# Fitting a helical minibinder to a DUF2384 domain

A binder for this site must cover aromatic and aliphatic side chains while also satisfying a polar loop, where a carboxylate lies among exposed backbone groups. The target is a DUF2384 domain-containing protein from Betaproteobacteria, and the binder has 75 residues.

Target sequence: MAGPLQRIATIKEGVQARRLGELSTALARPQEWLLQLLGLPRTTINRKIRNDQMLTTDQSERVLGLARLIGQVAAIVQQSGDPAGFNAAAWVSDWIEKPNPALGNRRPAEFMDTLAGQEVLAGLLAQMQTGAYA

Starting binder: MKREFTALEEQQIAFNKTIIEHQQKNIKELIKEIKENPENREELIKKLIKNIKSFIRFIKNIFNSDEDMLEALFQ

All structures and outcomes here are computed, and none has been checked by experiment. Residues discussed with numbers below 70 are the binder's, and higher numbers are the target's. Each trial alters the parent, meaning the best design so far, which stays unless a variant improves on it.

## The contact faces of the first two helices

In trial 1, Q11I/I19M gives a binder predicted to bind far more loosely. In the parent's first helix, Gln11 hydrogen-bonds to Asn100 and rests against Met128, while Ile19 grazes Ile76, Val77 and Ser80. An isoleucine side chain cannot make that hydrogen bond, a plausible cost, although the variant's placement is uncertain.

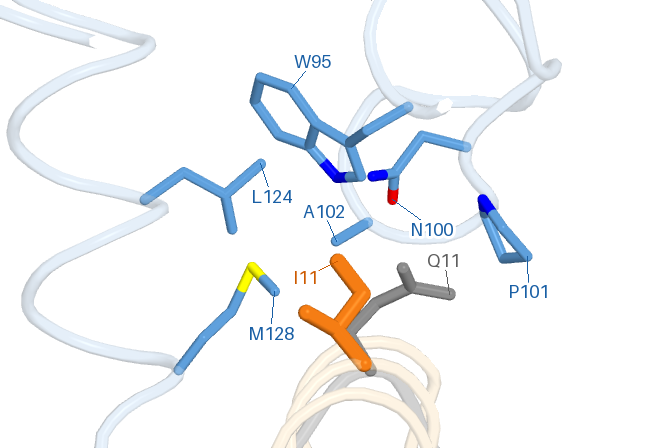
Q11I near target Asn100 and Met128, overlaid on the parent's pose, with the old side chain gray, the new one orange and target residues blue. Each close-up shows one of several predicted models, with close polar atoms joined by dashes; the text goes by what most predictions agree on, which may be fewer bonds.

With N26D/F58S in place in trial 2, predicted binding is much weaker, and no reliable complex emerges. Asn26 hydrogen-bonds to the backbone of Asp82 and Ala84, and Phe58, in the second helix, lies against Ser80. Aspartate may be repelled by Asp82, while serine gives up the ring's packing surface.

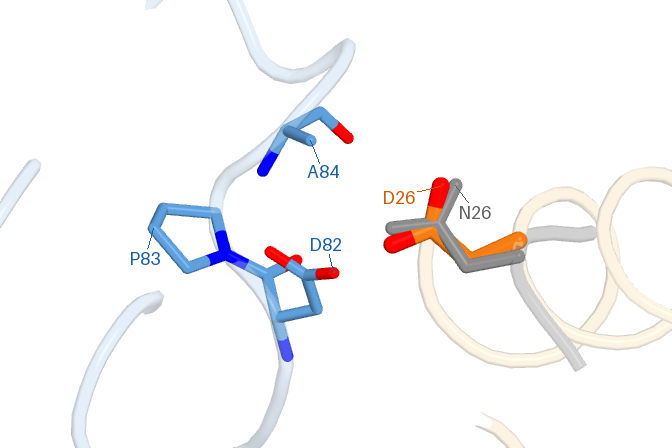
N26D beside target Asp82, Pro83 and Ala84.

Carrying K47Q/F55L in trial 3, the binder is expected to attach less firmly. Neutral glutamine cannot preserve the salt bridge from Lys47 to Asp82, and leucine replaces a ring at the edge of Ser80. The new pose is too doubtful to show which matters.

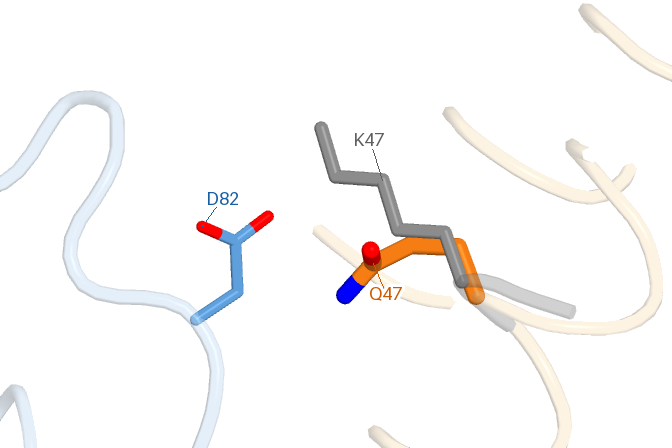
K47Q beside target Asp82.

Trial 4, I19G/S54M, is predicted to bind far more loosely and has no dependable pose. Both original residues meet the target only lightly, around Ser80. Glycine may destabilize the first helix, and methionine may crowd the second against the target.

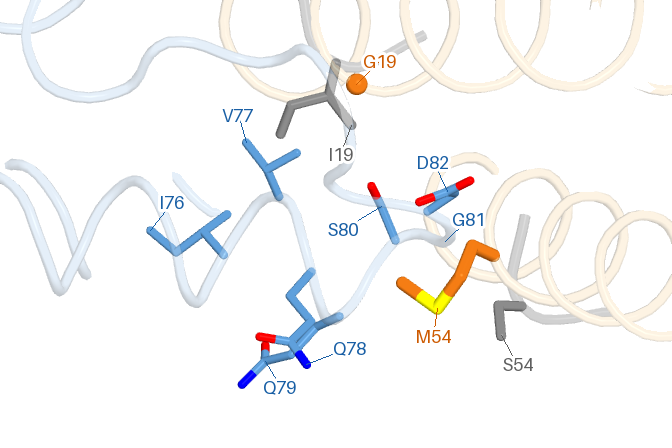
I19G/S54M overlaid on the parent's pose, near target Ile76, Val77, Ser80 and Gly81.

With L8E/K47Q in trial 5, computed binding is much weaker, with the binder's position unresolved. Leu8, which packs against Gln127, becomes charged, and the Lys47 salt bridge is again removed. Both variants containing K47Q fall behind, but neither tests it alone.

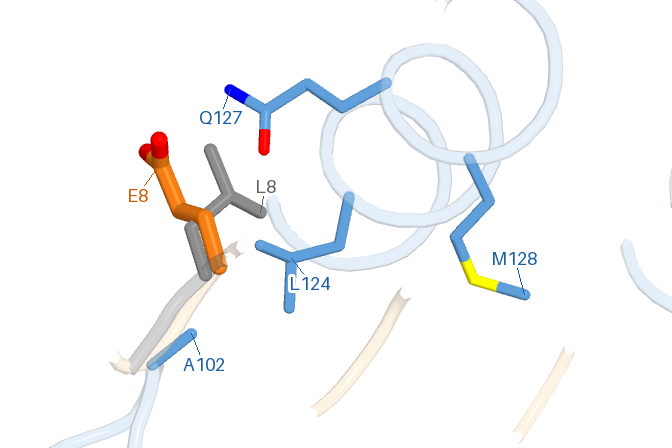
L8E near target Leu124, Gln127 and Met128.

## Around the target's Asn100 and Asp82

Carrying Q11E/N51T in trial 6, the binder is expected to attach more firmly. Glu11 has glutamine's length and keeps both the Asn100 hydrogen bond and the packing on Asn100 and Met128. Thr51 touches Gly81 as well as Asp82, which Asn51 already met. A stronger hydrogen-bond acceptor or a closer fit to the loop could explain the gain. This variant becomes the parent.

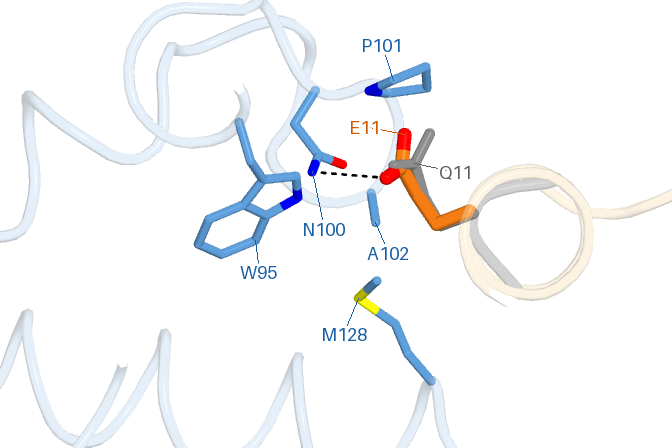
Q11E among target Trp95, Asn100 and Met128.

Trial 7 adds N26S/E29R and is predicted to bind far more tightly. Glu29 has no stable target contact, whereas Arg29 forms a salt bridge with Asp82. Ser26 gives up the hydrogen bonds from Asn26 to the loop backbone, and His22 loses one to Ala84. Turning a negative charge positive near Asp82 probably outweighs these losses, though the smaller serine may contribute too. Both mutations join the parent.

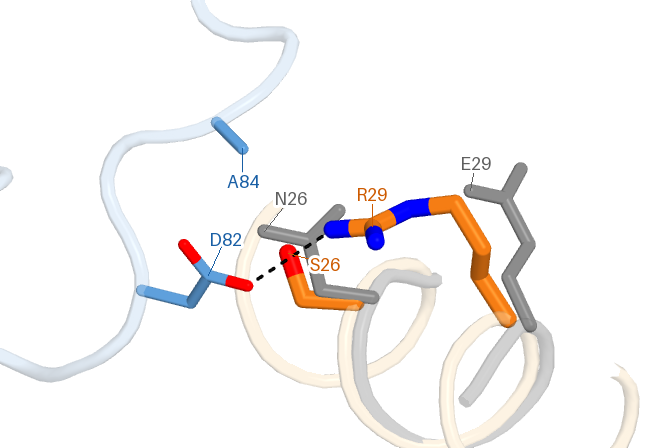
N26S/E29R beside target Asp82 and Ala84.

## The hydrophobic patch and its borders

With F15E/K47R in trial 8, predicted binding is much weaker, and the pose is unreliable. Phe15 packs against Ile76, Trp91 and Met128, where burying a carboxylate should be expensive. Lys47 only brushes Asp82 in this parent and arginine keeps its charge, so F15E is the likelier cause.

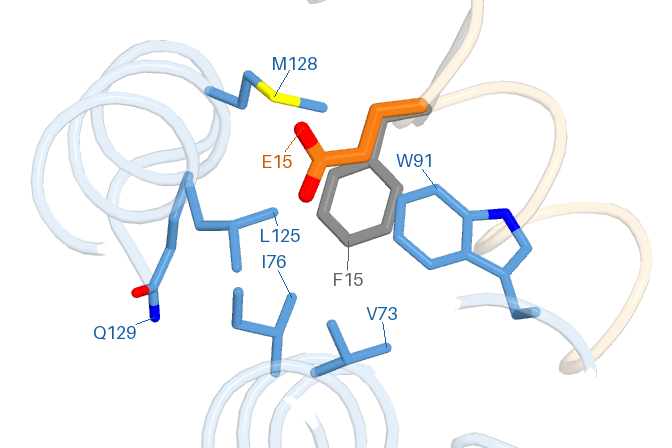
F15E overlaid on the parent's pose, near target Ile76, Trp91 and Met128.

Carrying H22W/T51Y in trial 9, the binder is expected to attach far less firmly. His22 hydrogen-bonds to the Asp82 backbone and rests on Gly85 and Phe86, while Thr51 sits against Gly81 and Asp82. The larger rings may overcrowd this loop, but no trustworthy pose shows how.

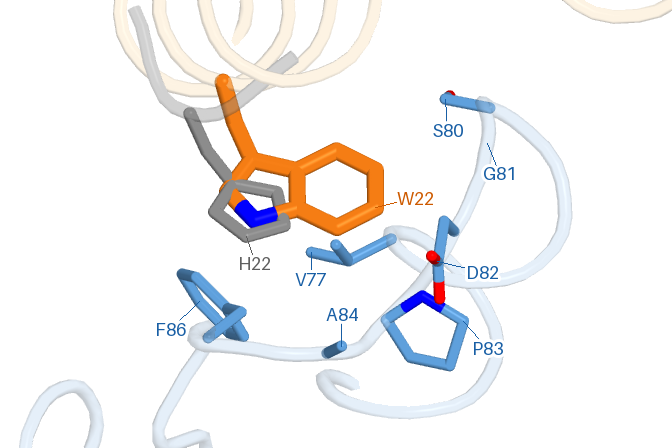
H22W near target Asp82, Ala84 and Phe86.

Trial 10, E10Q/M69I, is predicted to bind about as tightly as the parent and is not kept. Gln10 gains packing on Pro101, and Ala7 on Ala102, while position 69 in the third helix has no steady contact either way. Extra contact at the rim need not bring a gain.

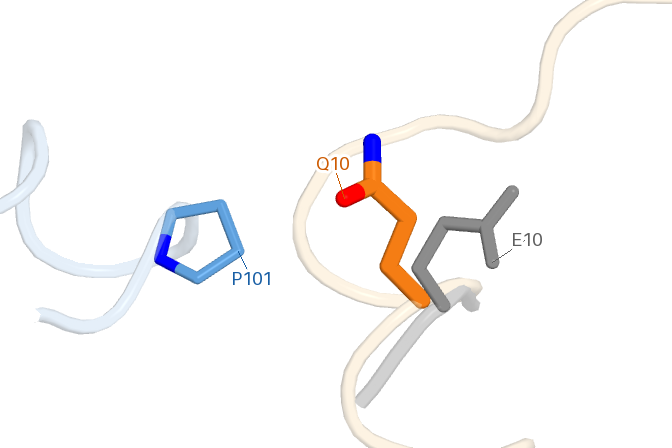
E10Q beside target Pro101.

With E11N/Q23D in trial 11, modelled binding is much weaker. Asn11 still hydrogen-bonds to Asn100 but no longer packs against it. Asp23 keeps a hydrogen bond to Ser80, yet loses those of Gln23 to the Val77 and Asp82 backbone, along with its packing from Ser80 to Asp82. Aspartate lacks the amide's donor group and brings negative charge toward Asp82. Phe55 and Phe58 also lose their hold on Ser80, and new contacts with Trp91 and Tyr133 do not compensate.

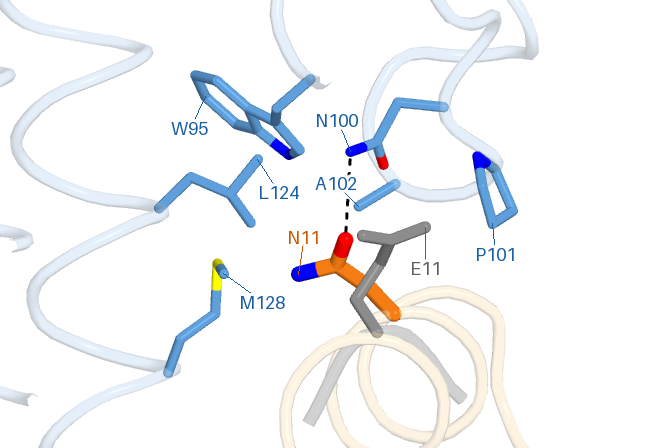
E11N among target Trp95, Asn100 and Met128.

Carrying F15I/S65M in trial 12, the binder is expected to attach far less firmly. Ile15 meets Ile76, Trp91 and Met128, just as Phe15 does, and Met65 loses only a marginal contact with Tyr133. Glu11 gains a hydrogen bond to Trp95 but stops packing on Asn100. These contacts hardly explain so large a drop; perhaps branched isoleucine fills the patch less well than a flat ring.

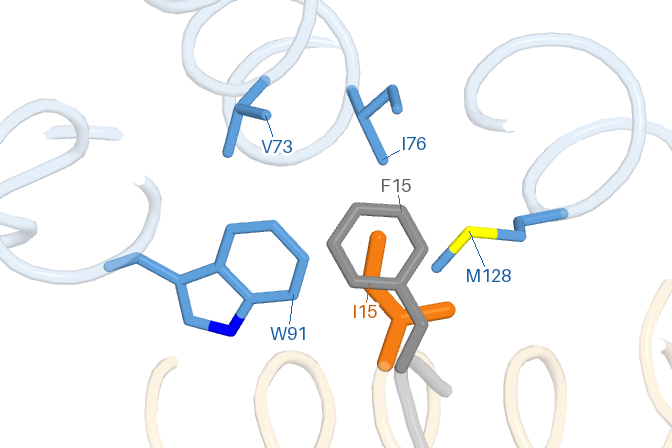
F15I against target Val73, Ile76, Trp91 and Met128.

## The loop backbone and the interface rim

Trial 13, L8F/H22F, is predicted to bind more loosely. Phe8 reaches beyond Gln127 to Ala102, Leu124 and Met128, and Phe22 adds Val77 and Pro83. However, the His22 hydrogen bond to the Asp82 backbone disappears, and Thr18 leaves Phe86. Broader hydrophobic contact apparently does not repay these losses.

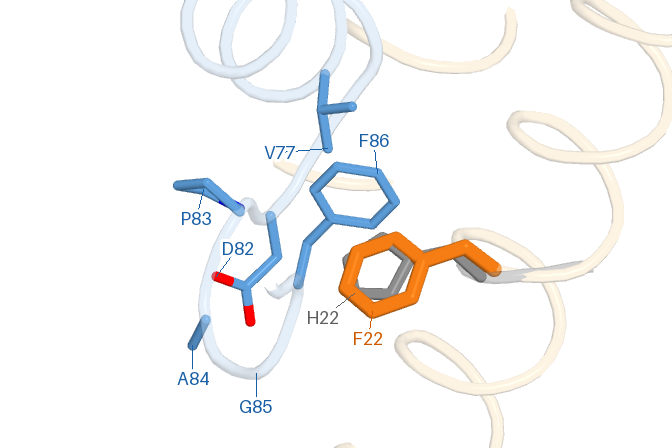
H22F near target Val77, Asp82, Pro83 and Phe86.

With H22L/K47M in trial 14, predicted binding is much weaker, and the arrangement is uncertain. Leucine cannot supply histidine's hydrogen bond, and methionine removes a positive charge near Asp82. Tryptophan, phenylalanine and leucine all appear in poorer variants, suggesting that position 22 suits a compact polar ring, though each comes with a second mutation.

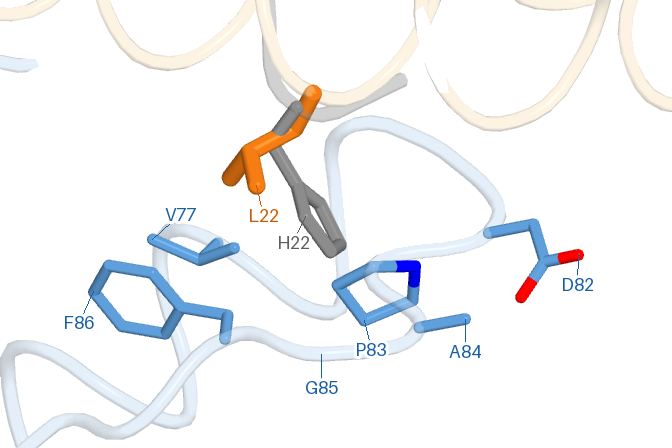
H22L near target Asp82, Gly85 and Phe86.

Carrying A7G/Q23N in trial 15, the binder is expected to attach about as firmly, so the parent stays. Gly7 only skims Pro101, where Ala7 packs, while Lys2 and Arg3 pick up contacts with Gln127. Asn23 loses glutamine's packing and its bond to Val77, but hydrogen-bonds to Ser80 and the Asp82 backbone. The contrast with Asp23 suggests that the amide matters more here than length.

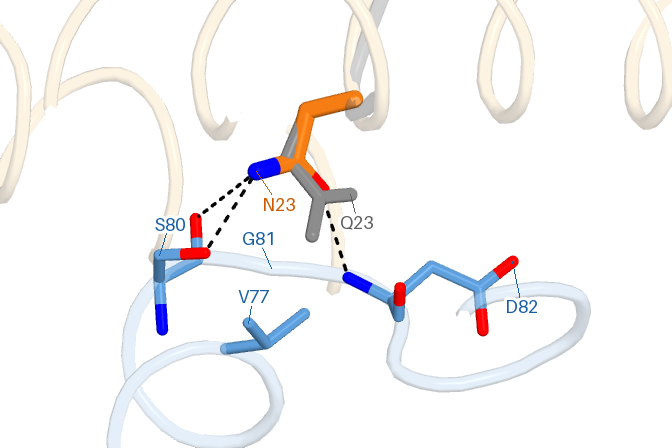
Q23N among target Val77, Ser80, Gly81 and Asp82.

Trial 16, L30T/F55E, is predicted to bind far more loosely. Thr30 loses a faint contact with Asp82, and Glu55 loses the backbone-to-backbone hydrogen bond between Phe55 and Ser80. Gln23 also loses its Val77 bond and its packing on Ser80, bonding instead to the Ser80 backbone. Since glutamate has the same backbone groups, the phenyl ring may act indirectly by holding the helices in position.

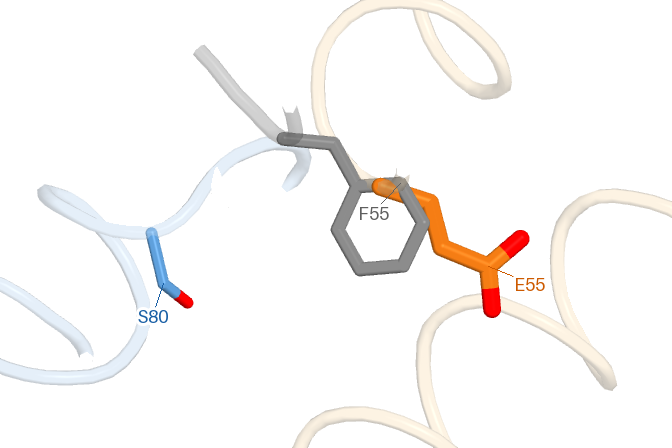
F55E near target Ser80.

With E11D/F55A in trial 17, computed binding is much weaker. Like Asn11, the short Asp11 hydrogen-bonds to Asn100 without packing on it. Ala55 loses the Ser80 backbone bond, Gln23 loses bonds to Val77 and Ser80, and His22 leaves Gly85. Thr18 gains a hydrogen bond to Trp91, but the pattern again suggests a loosened grip around Ser80.

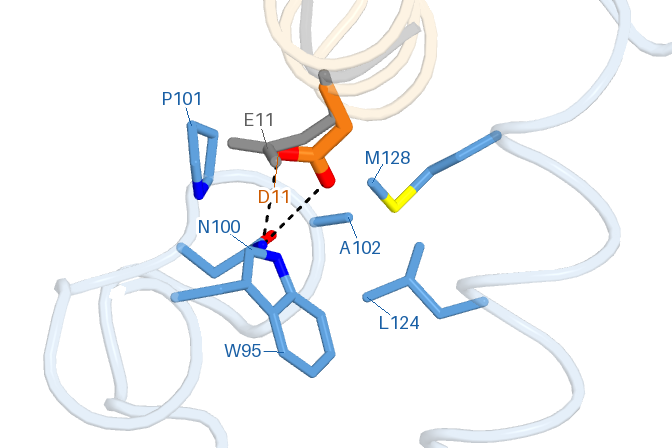
E11D among target Trp95, Asn100 and Met128.

Carrying A7Q/I62V in trial 18, the binder is expected to attach less firmly. Gln7 packs on Pro101 as alanine does, and Val62 comes just within reach of Gly131 and Ala132. Glu11, however, loses its hydrogen bond to Asn100, possibly because the bulkier residue a turn away shifts the helix.

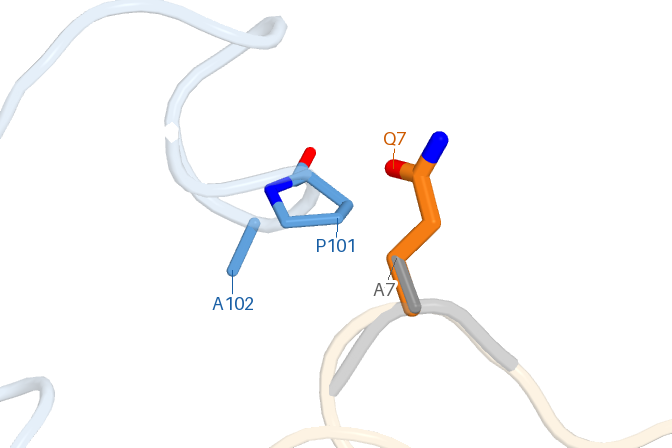
A7Q beside target Pro101 and Ala102.

## What the target wants

The best design comes from trial 7 and carries Q11E/N26S/E29R/N51T. It has a confidently modelled interface and is predicted to bind far more tightly than the starting binder.

Final binder: MKREFTALEEEQIAFNKTIIEHQQKSIKRLIKEIKENPENREELIKKLIKTIKSFIRFIKNIFNSDEDMLEALFQ

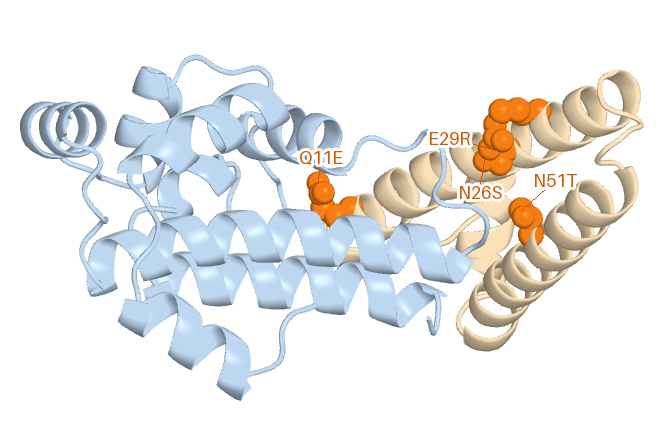
The final complex, with the target pale blue, the binder pale orange and side chains that differ from the start as orange spheres.

Because mutations come in pairs, preferences at single positions remain inferences. The predictions favor Phe15 on the target's Ile76, Trp91 and Met128, with Leu8 and Gln12 near Gln127. Position 11 appears to need a polar side chain long enough to pack against Asn100 while hydrogen-bonding to it, as glutamate does, and a small residue suffices at position 7.

Around the target's Ser80 and Asp82, the predictions favor histidine at 22, an amide at 23, serine at 26 together with arginine at 29, and compact threonine at 51, supported by Phe55 and Phe58. They disfavor acidic side chains near Asp82 or on the hydrophobic patch, bulky groups crowding the loop, smaller replacements for the phenylalanines, and added hydrophobic contact that costs a hydrogen bond to the loop backbone.